# Side-chain swaps in an antibody against a Limimaricola metal-binding protein

The starting design was an antibody Fv, a pair of heavy-chain and light-chain variable domains, modelled across several helices and loops of a metal-binding protein from Limimaricola.

Target sequence: MDCITICATCAAPGEAPEGAVLAEALREGLSDGVVVRLVDCLNVCHSPVALSIRGAGKTAYLFAGVDPATQAAEIRKLADLYAEAPGGEITDARPLGRLRHGLIGRIPAG

Starting design: VH: QVQLVQSGAEVKKPGASVKVSCKASGYTFKKHPLHWVRQAPGQGLEWMGYIDPKVSHAKYNEKFRGKATMTSDTSASTAYMELSSLRSDDTAVYYCARFAHDDGELDYWGQGTTVTVSS VL: DIVMTQSPSTLSASVGDRVTITCKASQDVSEFVAWYQQKPGKAPKLLISDATNLQSGVPSRFSGSGSGTEFTLTISSLQPDDFATYFCQQDLNPPFTFGQGTKLEIK

Predicted complex (target, then binder):
């Protein structure tokens, strides 16, 4: 079971958080092996929306600056590539389109 | 046969408000965000923001925050943009345009709505 | 905000000429540039997506190239219907900014 985790509270100064908007946009189009959850903080508040993907024994990836309306399809593509990749290791990120510009962290499996 | 039909031209005095409509047909309205783009006379294109009818969420270019309010009515397949506290420099043609999820660009445009603000 | 700078601002050319319009981004936008054509009194029309992908129904004399910060729109043999204003737009990050436009005029 792979998990996409979205920051619910991150927002640009003076703006409402968009994490729940992104989570709702992702309610459809993900495979059965992927869950979406909201958390209070991924410590990337200066670049909302922040999102991570992780699975047991796999590399985790952290993204920032995700736009709910224009990048939801790219996150679905991320989930598919991540599920197919051995150990979650995505070696060709070109199919992620704009999303690859938001990559801010890679945490190898232990 | 995707079509975006906008409301007609408006002439307003400074301080008034205007609400521009954009009626969509030929596709599933909820599946595509609608963007708003303005073009002042003799000027280029300026991205104002979008409304995503799937989640009823608007995102604005900071320049237009507080000036523009973007909404949608899914039952009418119609997006709206309201401009408040109009000034003469709000005189422009305002376009709605559909975001193509697979292509990531503005693939179909409305005909434009001319808003003229004069004293 | 990512600034998109087009050059030239105005371009005079004759039917049959090869024309190149350049767009520079203030930061890396990868391939995420679209090109639009606008004729007077009309809405813009999408020509090119993702820097190089020609939209359905657009004549093959139009092509796009570039990645990163520099992009070009090329018309290989100018036709009378091509005299218009052309805009680039980055669609990587909001605000999704346009270039200032290039007016292509008949010589």
């Amino acid at each position: 079971m792979d998990c996409i985790t979205i920051c619910a509270t991150c927002a640009a100064p003076g703006e409402a958080p968009e994490g729940a908007v992104l989570a709702e946009a992702l309610r459809e189009g993900l495979s059965d092996g992927v869950v979406v959850r909201l958390v209070d903080c991924l410590n990337v508040c200066h670049s909302p929306v922040a999102l991570s993907i992780r699975g047991a024994g796999k590399t985790a990836y952290l993204f920032a600056g995700v736009d709910p309306a224009t990048q939801a399809a790219e996150i679905r593509k991320l989930a598919d590539l991540y599920a197919e990749a051995p150990g979650g290791e995505i070696t060709d990120a070109r199919p992620l389109g704009r999303l690859r510009h938001g990559l801010i962290g890679r945490i190898p499996a232990g | 046969q995707v079509q975006l039909v906008q409301s007609g031209a408006e002439v307003k005095k400074p301080g008034a408000s205007v609400k521009v409509s954009c009626k969509a047909s030929g596709y599933t309205f909820k599946k595509h965000p609608l963007h708003w783009v303005r073009q002042a006379p003799g000027q280029g294109l300026e991205w104002m923001g979008y409304i995503d009818p799937k989640v009823s969420h608007a995102k604005y270019n900071e320049k237009f925050r507080g000036k523009a309010t973007m909404t949608s009515d899914t039952s009418a397949s119609t997006a709206y943009m309201e401009l408040s506290s109009l000034r003469s420099d709000d005189t422009a043609v305002y376009y709605c345009a559909r975001f193509a999820h697979d292509d990531g660009e503005l693939d179909y445009w409305g005909q434009g709505t001319t808003v003229t603000v004069s004293s | 905000d990512i600034v998109m700078t087009q050059s030239p601002s105005t371009l005079s050319a004759s039917v049959g000429d090869r024309v190149t319009i350049t767009c520079k981004a203030s930061q890396d936008v990868s391939e995420f540039v679209a090109w639009y054509q606008q004729k007077p009194g009309k809405a813009p029309k999408l020509l090119i997506s993702d820097a190089t992908n020609l939209q359905s129904g657009v004549p093959s004399r139009f092509s796009g190239s570039g990645s990163g910060t520099e992009f070009t729109l090329t018309i290989s043999s100018l036709q009378p219907d091509d005299f218009a204003t052309y805009f680039c737009q980055q669609d990587l990050n909001p605000p999704f900014t346009f270039g200032q436009g290039t007016k292509l005029e008949i010589k």

Nothing here was measured experimentally; all structures and binding effects were computational predictions. Residues are numbered sequentially along each chain, not by an antibody convention.

At the centre, the target loop carrying D67, A69 and T70 lay against heavy-chain P33, Y50, D52 and F99 and light-chain F96. On one side, the second heavy-chain binding loop, CDR-H2, met target E18 and the helix bearing V21, E24 and A25. On the other, CDR-H3 and the light-chain loops CDR-L1 and CDR-L3 gathered around a basic stretch of target helix containing G97, R98, R100 and H101. Each candidate was compared with its parent, the best design up to that point.

## Heavy-chain G104D

For heavy-chain G104D, the model expected binding to fall. In the parent, this CDR-H3 glycine hydrogen-bonded to target R98 through its backbone. An aspartate might seem a natural partner for arginine, but the candidate could not be placed reliably. One possible reason was that it crowded another negative charge into an already acidic loop. The glycine stayed.

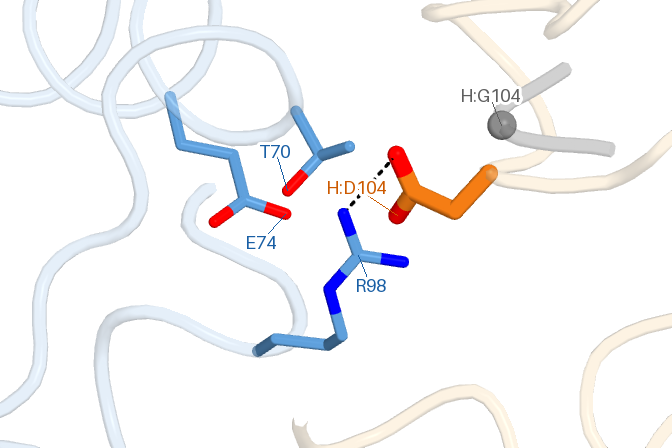
Heavy-chain G104D near target T70, E74 and R98, with the old side chain in gray, the new one in orange and target residues in blue. Dashes in these pictures mark polar contacts in a single prediction; the text goes by what most predictions agree on, which may be fewer bonds.

## Light-chain F96S

For the binder carrying light-chain F96S, predicted association with the target was disfavored relative to the parent. The CDR-L3 phenylalanine had rested against target T70, and no dependable arrangement emerged with serine. A small polar side chain probably could not replace the surface that the ring offered the central loop.

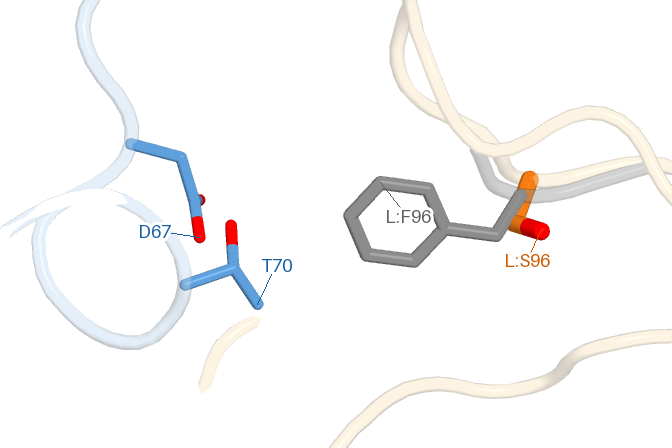
Light-chain F96S, laid onto the parent's pose, with target D67 and T70.

## Light-chain L92I

According to the model, light-chain L92I likely diminished binding. This CDR-L3 leucine lay against target R98 and H101, whereas the isoleucine's contacts remained uncertain. The two are equal in size, but isoleucine branches closer to the backbone, so the result suggested that shape mattered here.

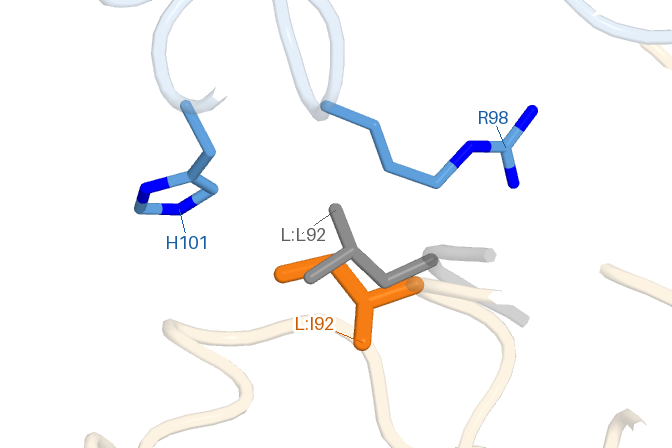
Light-chain L92I beside target R98 and H101.

## Heavy-chain V55T

With heavy-chain V55T, binding was expected to rise. Threonine touched the same target residues from CDR-H2 as valine had, V21, E24 and A25, while heavy-chain Y50 gained a contact with target T70. The swap kept the branched shape and replaced a methyl with a hydroxyl, which may have suited this partly polar helix face, although no new hydrogen bond appeared. This candidate became the parent.

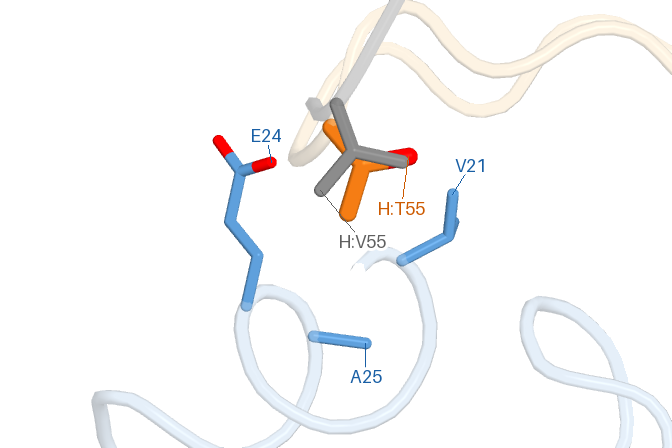
Heavy-chain V55T with target V21, E24 and A25.

## Light-chain F32R

Association of the binder carrying light-chain F32R was strongly disfavored in the prediction. In the parent, the CDR-L1 ring covered target G97, R98 and H101; with arginine, the complex had no well-defined arrangement. Trading a flat nonpolar surface for a flexible positive side chain plausibly cost packing and brought repulsion from the target's arginines.

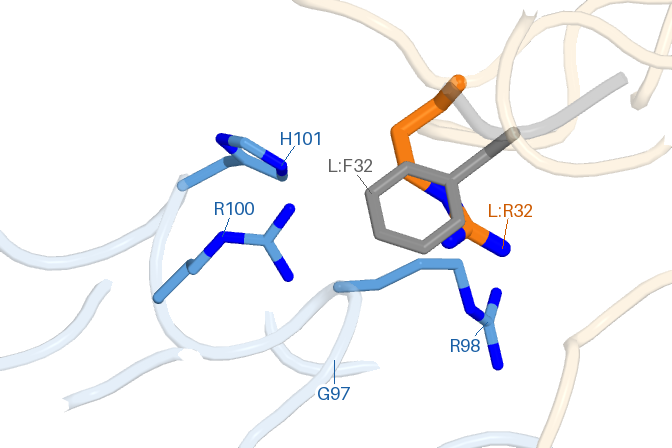
Light-chain F32R near target G97, R98, R100 and H101.

## Light-chain L92S

The model indicated that light-chain L92S likely weakened binding greatly. Leucine's contacts with target R98 and H101 gave way to an unresolved interface. Serine was probably too short and polar to cover those side chains, and leucine was kept.

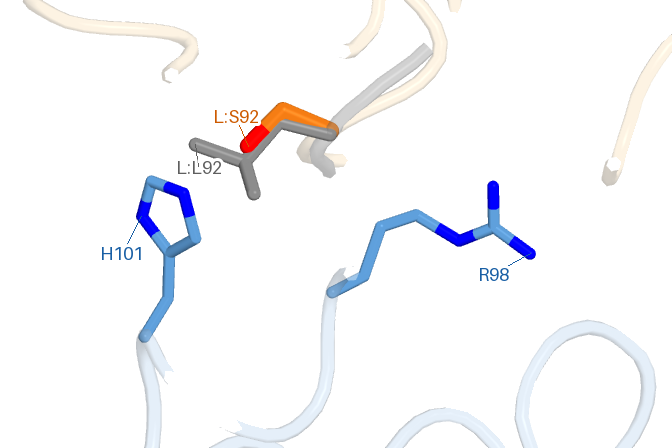
Light-chain L92S with target R98 and H101.

## Heavy-chain D52W

For heavy-chain D52W, the model expected binding to fall sharply. The small CDR-H2 aspartate had sat against target A69, and the tryptophan candidate found no convincing fit. Although tryptophan offers much more surface for packing, there may have been no room for it so close to the central loop.

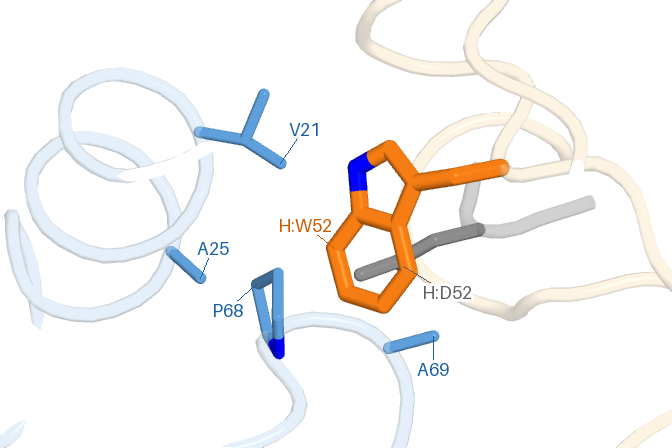
Heavy-chain D52W among target V21, A25, P68 and A69.

## Heavy-chain K54L/light-chain F32Y

For the binder carrying heavy-chain K54L/light-chain F32Y, computed association was far less favorable than for the parent. The CDR-H2 lysine had touched target A25 and formed a salt bridge with target E28, despite lying near the like-charged target R76. The phenylalanine had covered target G97, R98 and H101.

Neither replacement could be positioned with confidence. Leucine could not keep the salt bridge, and tyrosine added a hydroxyl to accommodate, but the loss could not be assigned to either swap. Both were dropped.

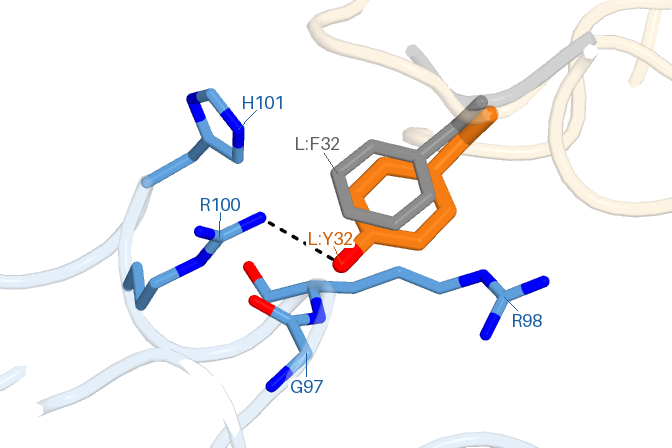
Light-chain F32Y beside target G97, R98, R100 and H101.

## Heavy-chain T55R

By the model's account, heavy-chain T55R likely diminished binding a great deal. Threonine had fitted against target V21, E24 and A25, while arginine yielded no trustworthy structure. Pairing with target E24 was chemically conceivable, but the better showing of both valine and threonine suggested a site for something compact.

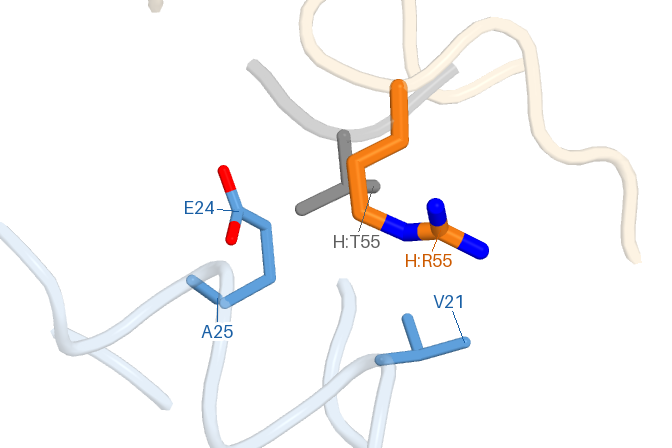
Heavy-chain T55R near target V21, E24 and A25.

## Light-chain L92Q

With light-chain L92Q, a steep fall in binding was expected. Glutamine had more reach than serine, yet no reliable contacts replaced those between leucine and target R98 and H101. Taken with isoleucine and serine, it suggested that this site preferred both leucine's shape and its nonpolar character.

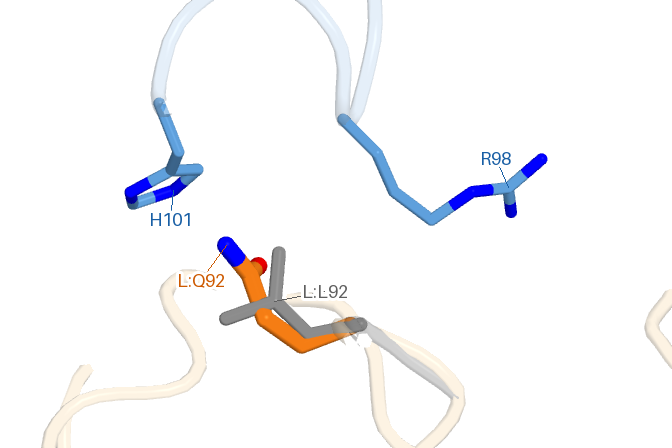
Light-chain L92Q beside target R98 and H101.

## Heavy-chain E105T

For the binder carrying heavy-chain E105T, predicted association was favored over the parent. The CDR-H3 glutamate had formed a salt bridge with target R98, whereas threonine made no consistent contact with the target, so the contacts did not explain the gain. Removing a charge may have eased repulsion within the acidic loop or lowered the cost of shedding water. The new parent carried heavy-chain V55T/E105T.

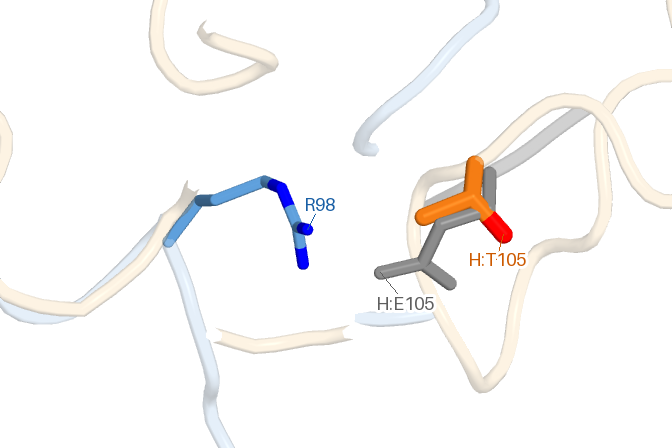
Heavy-chain E105T with target R98.

## Heavy-chain F99L

The model suggested that heavy-chain F99L likely reduced binding severely. This CDR-H3 ring had pressed against target T70, and the leucine candidate's placement was uncertain. Leucine kept the position hydrophobic, so the breadth or flatness of the ring was probably what went missing.

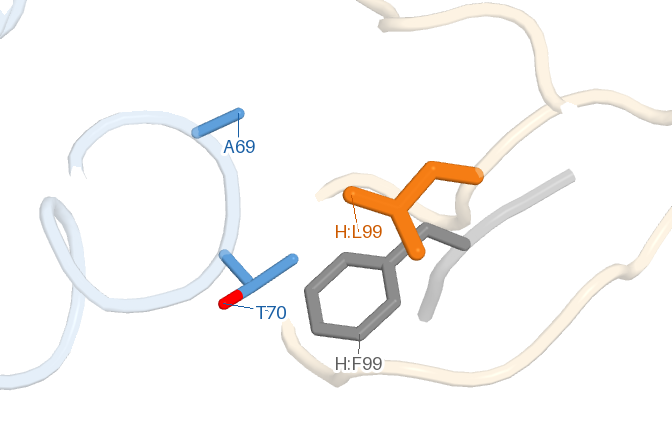
Heavy-chain F99L near target A69 and T70.

## Heavy-chain K59N

For heavy-chain K59N, the model expected a large drop in binding. The CDR-H2 lysine had formed salt bridges with target E18 and D67, linking separate loops. No clear binding arrangement emerged with asparagine, which presumably lacked both the charge and the reach to serve those acids.

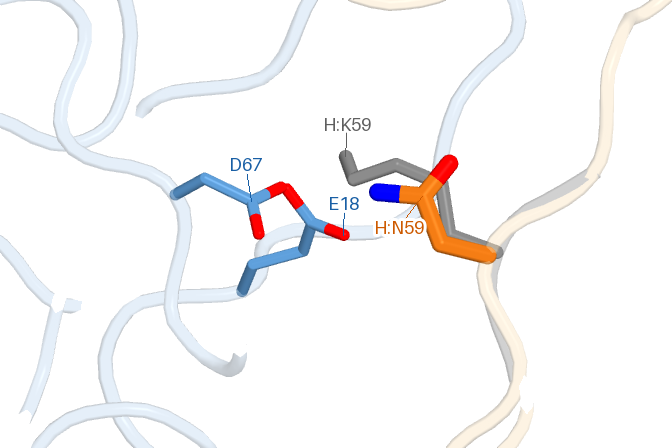
Heavy-chain K59N, laid onto the parent's pose, with target E18 and D67.

## Heavy-chain K59Y/light-chain F96S

With heavy-chain K59Y/light-chain F96S, modelled association was heavily disfavored. The swaps removed the lysine that paired with target E18 and D67 and the ring that met target T70, leaving no credible fit. Light-chain F96S had already fared poorly alone in an earlier parent, but the tyrosine's own share could not be separated. Neither was kept.

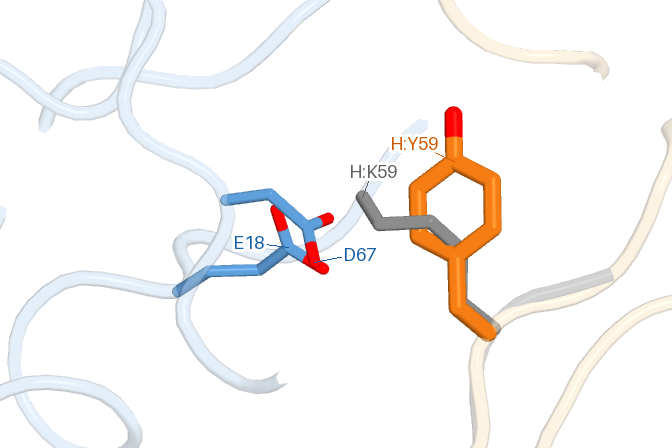
Heavy-chain K59Y, superimposed on the parent's pose, beside target E18 and D67.

## Heavy-chain K54Q/G104K

According to the model, heavy-chain K54Q/G104K likely enhanced binding. In CDR-H2, glutamine kept the hydrogen bond to the backbone of target A25, gave up lysine's packing there, and removed a positive charge near target R76. In CDR-H3, where glycine had only grazed target R98, lysine lay against both G97 and R98, presumably through its long hydrocarbon stem.

Target R98 also lost its salt bridges to light-chain D50 and D91 and its hydrogen bond to the backbone of heavy-chain D103. Reduced repulsion at one site and added packing at the other may have outweighed those losses, but neither swap was tested alone. Both passed into the new parent.

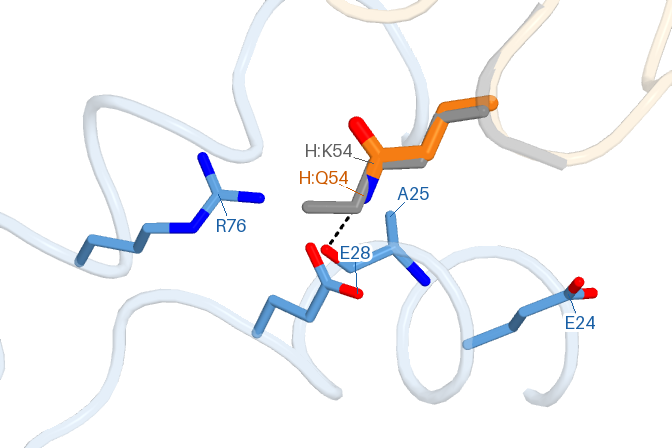
Heavy-chain K54Q with target E24, A25, E28 and R76.

## Light-chain F32L

For light-chain F32L, binding was expected to fall. Phenylalanine had covered target G97 and R98, while leucine reached only R98. Nearby, light-chain L92 exchanged its packing against target R98 for a backbone hydrogen bond, and light-chain F96 gained contact with that arginine. The rearrangement apparently did not make up for the ring, and the parent was retained.

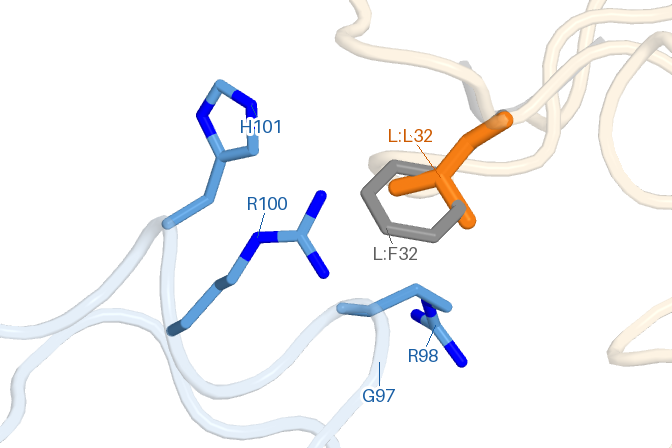
Light-chain F32L near target G97, R98, R100 and H101.

## The resulting design and the target's preferences

The best design carried heavy-chain K54Q/V55T/G104K/E105T and an unchanged light chain. Its predicted binding was far better than that of the starting design, with moderate confidence in the modelled interface.

Final design: VH: QVQLVQSGAEVKKPGASVKVSCKASGYTFKKHPLHWVRQAPGQGLEWMGYIDPQTSHAKYNEKFRGKATMTSDTSASTAYMELSSLRSDDTAVYYCARFAHDDKTLDYWGQGTTVTVSS VL: DIVMTQSPSTLSASVGDRVTITCKASQDVSEFVAWYQQKPGKAPKLLISDATNLQSGVPSRFSGSGSGTEFTLTISSLQPDDFATYFCQQDLNPPFTFGQGTKLEIK

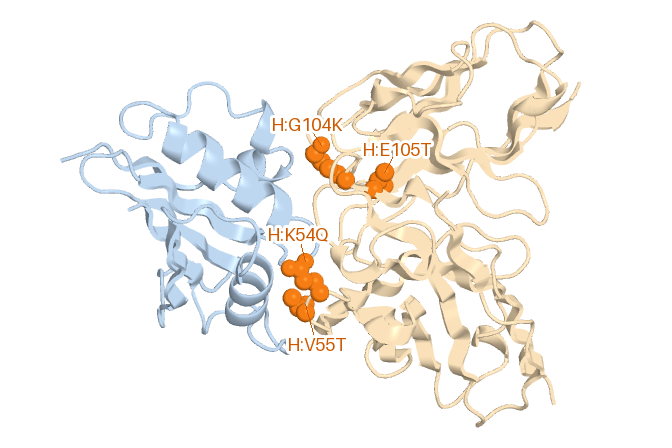
The whole final complex, with the target in pale blue, the binder in pale orange and side chains that differ from the start as orange spheres.

At the target's central loop, the predictions favored aromatic rings at heavy-chain F99 and light-chain F96 against target T70, and a long positive side chain at heavy-chain K59 between target E18 and D67. Heavy-chain Y50 and H57 also hydrogen-bonded to those acids, though neither was varied. Beside target A69, the small heavy-chain D52 was preferred to tryptophan.

Along the target helix bearing V21, E24 and A25, the predictions favored a compact threonine at heavy-chain position 55. At heavy-chain position 54, a neutral hydrogen-bonding glutamine appeared suitable near target R76, though only as part of a paired swap.

Around target R98, they favored close packing from light-chain F32 and L92, joined by heavy-chain K104 from that same pair. Simple charge matching was a poor guide there, since aspartate was disfavored at heavy-chain position 104 and threonine was preferred to glutamate at 105. Overall, the predictions argued against shrinking the interface rings, replacing light-chain L92, neutralizing heavy-chain K59, or putting bulky side chains at heavy-chain positions 52 and 55.